# Side-chain replacements in a nanobody modelled against the ribonuclease P protein

## Sequences and site

Target, the ribonuclease P protein component from Betaproteobacteria: MRTVRLTKPAQFEAVLAGGRRTGSRCFLARALPNAGAGPRLGLIVGKKVAPRAVDRNRVRRLVRIVHRQLAVELDALDVVVQLRDSPRSRDNAALFKELQELLRGLLTSGGT

Starting binder, a 121-residue nanobody: EVQLVESGGGLVQPGGSLRLSCAASGSISSDYFMAWYRQAPGKGRELVAGITSDGSIRYADSVKGRFTISRDNAKNTLYLQMNSLRPEDTAVYYCAFYDIDEADGDWDLYWGQGTLVTVSS

Numbering runs sequentially along each chain, not by an antibody scheme. All structures and outcomes described here were computed, and none was measured.

The site on the target comprised a loop (Arg5 to Lys8), a helix (Pro9 to Ala17), strand residues including Leu43 and Ile44, and the helical residues Arg60 and Arg64. The binder's CDR1 and CDR2 faced the first helix. In CDR3, Tyr98 lay against target Phe12, Leu16 and Ile44, while Trp107 covered target Thr7, Lys8, Pro9 and Phe12 and hydrogen-bonded to the backbones of Leu6 and Leu43.

Each step was made on, and compared with, the baseline: the best design up to that point.

## D31P and D106T

With D31P and D106T, the binder was predicted to bind far more weakly, and the baseline was kept. In CDR1, Asp31 had rested against target Pro9; in CDR3, Asp106 had touched target Leu43 and formed salt bridges with Arg60 and Arg64. The variant could not be placed reliably. Threonine lacks the charge for those bridges and proline restricts the backbone, so either could have been responsible.

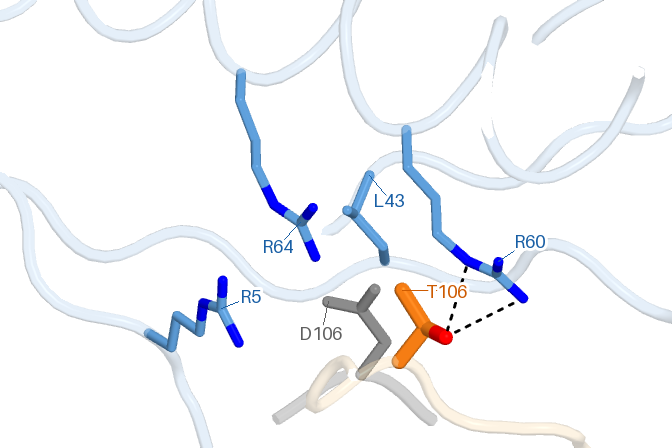
D106T beside target Arg5, Leu43, Arg60 and Arg64, with the old side chain gray, the new one orange and target residues blue. The close-ups each come from a single predicted structure, whose polar contacts are dashed; the text follows the consensus of the predictions, so the two can differ.

## D31H and F33Y

D31H with F33Y, both in CDR1, was computed to be unfavorable for binding and was dropped. Binder Asp31 had contacted target Pro9, and Phe33 had met target Glu13 and Leu16. Both replacements added bulk beside the helix, but without a dependable structure the cause remained open.

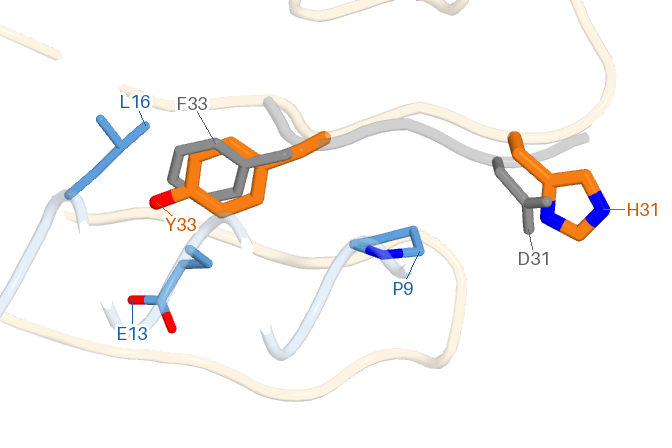
F33Y and D31H laid onto the earlier design's pose, with target Pro9, Glu13 and Leu16.

## F33M

F33M greatly improved predicted target engagement and became the baseline. Met33 kept the contacts with target Glu13 and Leu16 and also reached Phe12, suggesting that a flexible hydrophobic chain fitted this surface better than a rigid ring. CDR2 adjusted too: Ser56 and the Ile51 backbone formed hydrogen bonds to target Glu13, while Arg58 lost its salt bridge to that residue and gained contact with target Ala14.

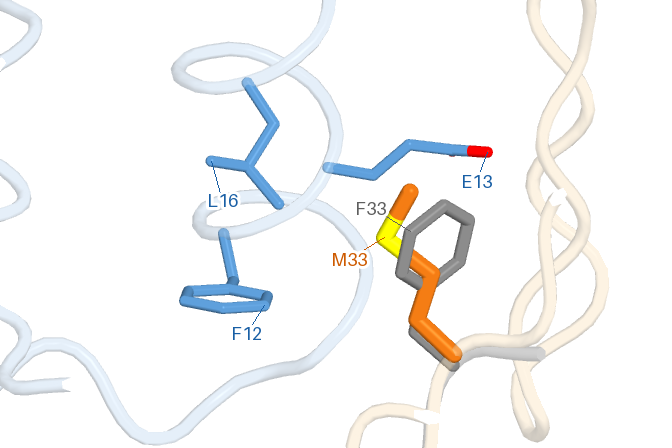
F33M with target Phe12, Glu13 and Leu16.

## S53N and R58Q

Predicted affinity fell sharply with S53N and R58Q, and the baseline stood. In CDR2, Ser53 had only grazed target Pro9, whereas Arg58 had stretched along target Glu13, Ala14 and Ala17. No trustworthy complex emerged. The shorter, uncharged glutamine may have covered the helix less well, but the two effects were not separated.

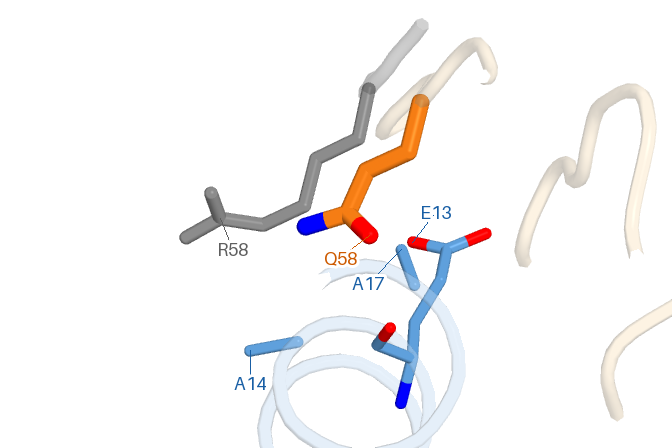
R58Q with target Glu13, Ala14 and Ala17.

## M33Y and T52S

When M33Y and T52S were made, binding was expected to be much weaker, so neither was kept. Tyr33 hydrogen-bonded to target Glu13 but lacked methionine's contacts with Phe12 and Leu16. In CDR2, Thr52 had sat against target Pro9 and Glu13; Ser52, a methyl group smaller, only brushed Pro9 and Ala10. Binder Ile51 and Ser56 lost their hydrogen bonds to target Glu13, and the Arg58 salt bridge returned. The polar gains apparently did not offset these losses.

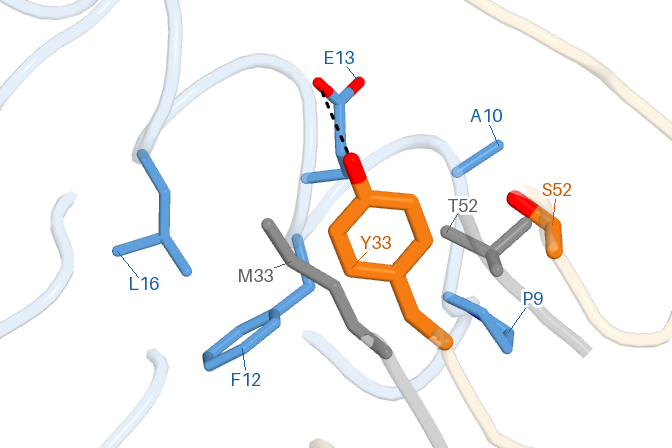
M33Y and T52S with target Pro9, Ala10, Phe12, Glu13 and Leu16.

## D101N and D104A

D101N with D104A, both in CDR3, was predicted to be favorable for binding, and both entered the baseline. Asp101 had no consistent target contact, while Asn101 lightly touched target Arg60. Ala104 exchanged aspartate's salt bridge with target Arg60 for simple packing and kept the backbone hydrogen bonds to Arg5 and Arg64. Binder Gly105 added another to target Arg64. Removing two charges from this acidic loop may have let its backbone settle more closely.

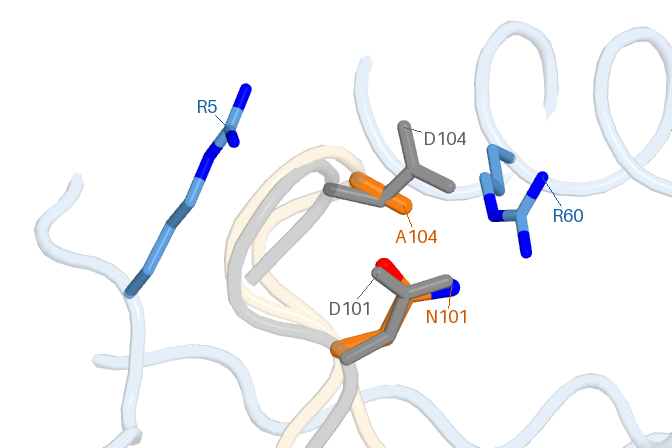
D104A and D101N with target Arg5 and Arg60.

## I100L

I100L left modelled target engagement about the same, and the baseline was unchanged. Both isomers rested against target Thr7, so this CDR3 contact seemed indifferent to where the side chain branched.

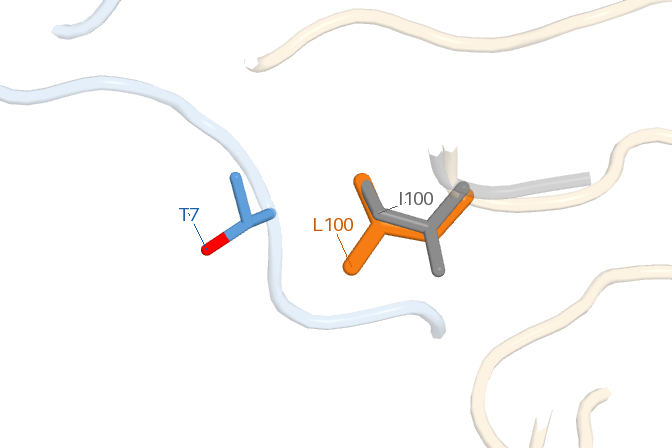
I100L with target Thr7.

## M33T

Predicted affinity dropped steeply with M33T, which was discarded. Thr33 made only glancing contact with target Pro9 and Glu13 and was probably too short to reach Phe12 and Leu16. The binder shifted: Asp31 left target Pro9, and Ile51 and Thr52 lost their contacts with target Glu13, which met binder Leu47 and Tyr98 and again formed a salt bridge with Arg58.

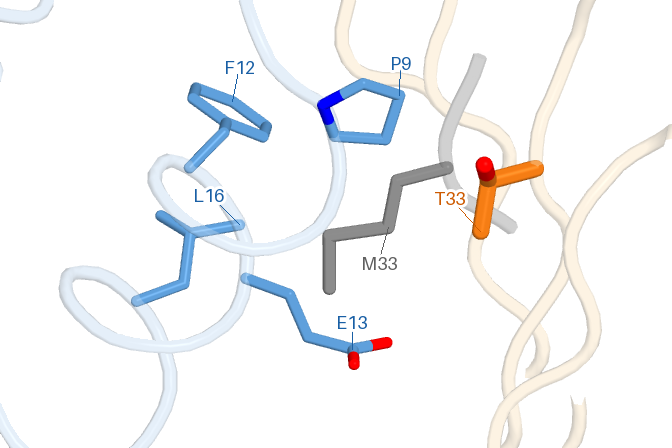
M33T with target Pro9, Phe12, Glu13 and Leu16.

## Y32L

With Y32L, the binder was predicted to bind much less well, and tyrosine was retained. This CDR1 residue had only skimmed target Pro9, yet the variant had no reliable placement. So slight a contact did not explain the loss; the ring may have supported the binder's own loops.

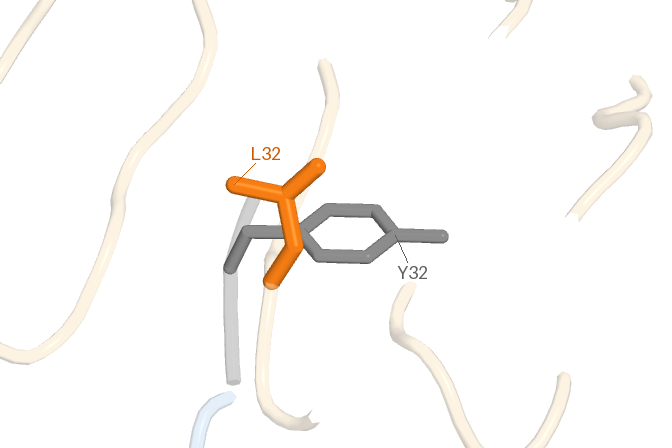
Y32L, with no target residue close enough to be drawn.

## T52R and S56G

T52R with S56G was modelled as unfavorable for binding and was not adopted. Arg52 kept threonine's contacts, added target Ala10 and formed a salt bridge with Glu13, as did binder Arg58. Gly56, however, lost serine's contact with target Ala10 and its hydrogen bond to Glu13. Binder Met33 also left target Phe12 and Leu16, and the Ile51 hydrogen bond disappeared. Charge pairing seemed a poor substitute for the earlier fit.

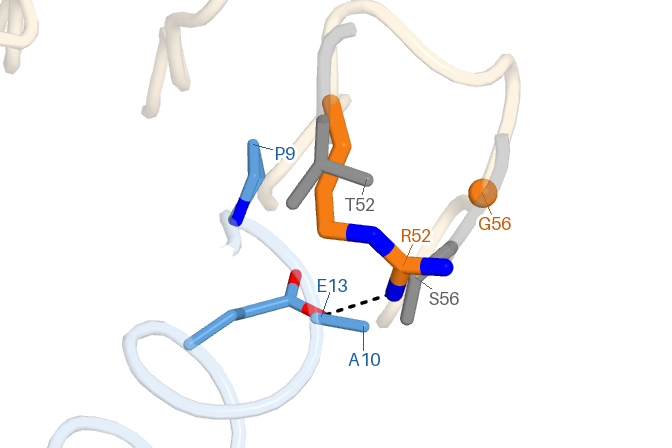
T52R and S56G with target Pro9, Ala10 and Glu13.

## N101Y

N101Y greatly reduced computed target engagement, leaving the baseline in place. Asn101 had been at the fringe of target Arg60, and the variant yielded no credible complex. A large ring may have disturbed CDR3, although the contacts did not establish this.

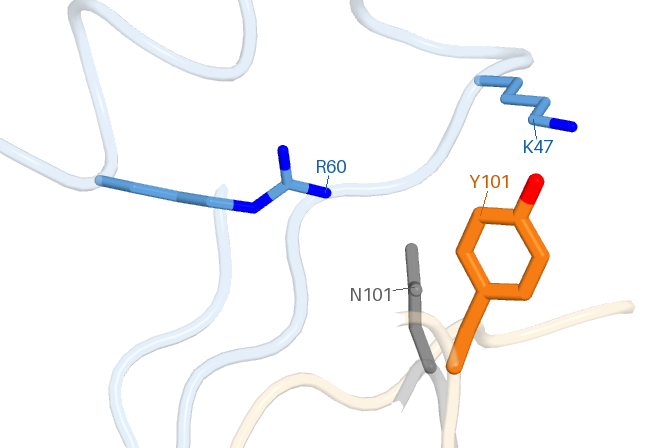
N101Y with target Lys47 and Arg60.

## S56R and I100H

Predicted affinity was far lower with S56R and I100H, and both were dropped. His100 still touched target Thr7, as isoleucine had. Arg56 stayed against target Ala10 but lost serine's hydrogen bond to Glu13, perhaps being too long for that geometry. Binder Met33 lost target Phe12 and Ile51 lost its hydrogen bond, while the Arg58 salt bridge reappeared.

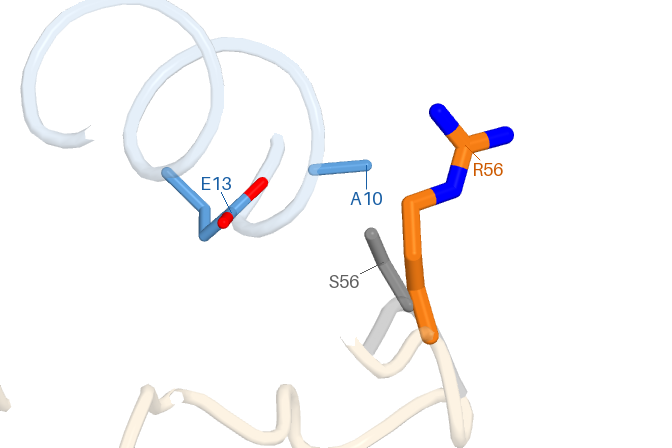
S56R with target Ala10 and Glu13.

## M33F and I100L

When M33F and I100L were combined, weaker binding was predicted, and the baseline held. Leu100 kept the contact with target Thr7. Phe33 met target Glu13 and Leu16 but missed Phe12, and the Arg58 salt bridge again displaced the Ile51 and Ser56 hydrogen bonds to target Glu13. Since I100L alone had been neutral, the restored ring was the likelier cause.

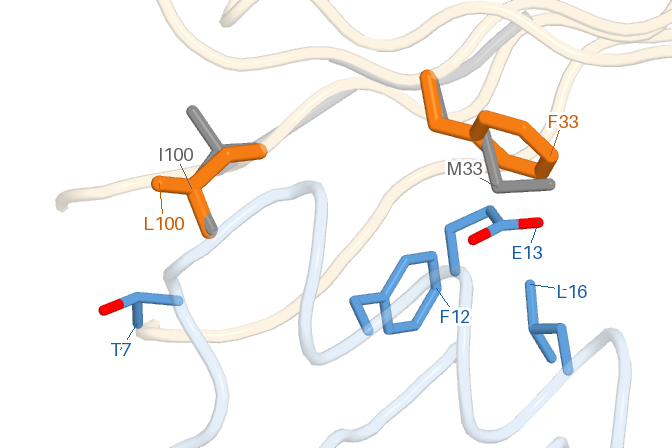
M33F and I100L with target Thr7, Phe12, Glu13 and Leu16.

## D31E and I51P

D31E with I51P was computed to be strongly unfavorable for binding and was set aside. Binder Asp31 had contacted target Pro9, and the Ile51 backbone had hydrogen-bonded to target Glu13. The variant's position was unresolved. Proline has no backbone NH to donate and may have distorted CDR2, though a contribution from D31E could not be excluded.

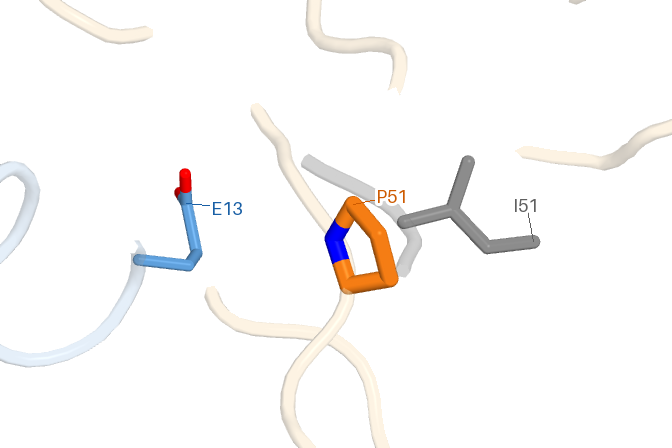
I51P with target Glu13.

## T52S and S56R

T52S with S56R markedly reduced predicted target engagement, and neither was carried forward. Ser52 kept target Pro9 but lost Glu13, and Arg56 touched target Ala10 without serine's hydrogen bond to Glu13. Binder Met33 again lost target Phe12, and the Ile51 hydrogen bond broke. Salt bridges from binder Glu1 to target Lys47 and from binder Arg58 to target Glu13 apparently did not compensate.

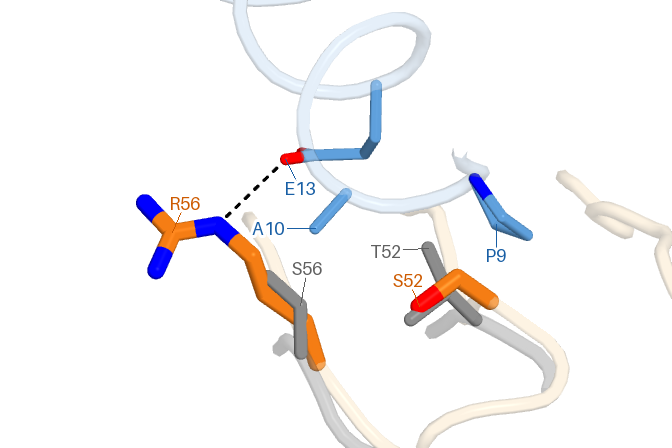
T52S and S56R with target Pro9, Ala10 and Glu13.

## D99E and I100L

Predicted affinity rose with D99E and I100L, and both joined the baseline. Neither aspartate nor glutamate at CDR3 position 99 contacted the target consistently, and Leu100 met target Thr7 as isoleucine had. The only new contact was between Asp54 in CDR2 and target Ala10. The neutral result for I100L alone pointed to Glu99, by itself or together with Leu100, but the local contacts did not explain the gain.

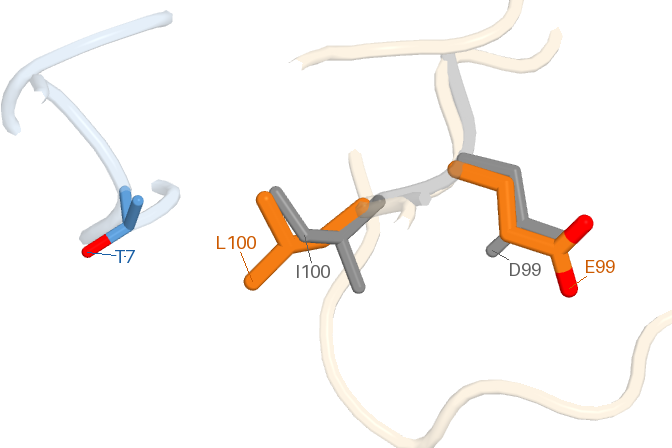
I100L and D99E with target Thr7.

## Resulting design

The best design carried F33M, D99E, I100L, D101N and D104A. It was predicted to bind far better than the starting nanobody, with a confidently modelled interface.

Final sequence: EVQLVESGGGLVQPGGSLRLSCAASGSISSDYMMAWYRQAPGKGRELVAGITSDGSIRYADSVKGRFTISRDNAKNTLYLQMNSLRPEDTAVYYCAFYELNEAAGDWDLYWGQGTLVTVSS

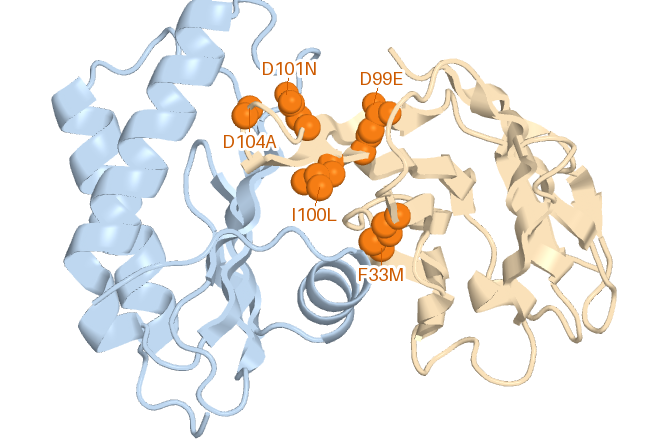
The whole final complex, with the target pale blue, the binder pale orange and side chains that differ from the start as orange spheres.

## What the predictions favored

Against target Phe12 and Leu16, the predictions favored a long, flexible hydrophobic side chain at binder position 33, where methionine outperformed phenylalanine and threonine; both tyrosine variants also fared poorly. Around target Glu13, they favored hydrogen bonds from Ser56 and the Ile51 backbone, with Thr52 and Arg58 lying along the helix. After F33M, every variant that regained the Arg58 salt bridge had lost the Ile51 bond and was predicted to bind less well.

In CDR3, the favored designs kept aromatic Tyr98 and Trp107 against target Phe12 and acidic Asp106 by target Arg60. Position 100 accepted isoleucine or leucine beside target Thr7, the latter preferably with Glu99. Small, neutral Asn101 and Ala104 were favored together, despite the basic target surface nearby.

The predictions argued against leucine at binder position 32, tyrosine at 101 and threonine at 33. On the weaker evidence of paired replacements, they also discouraged changing Asp31, Thr52, Ser56, Arg58 or Asp106, or placing proline at position 51.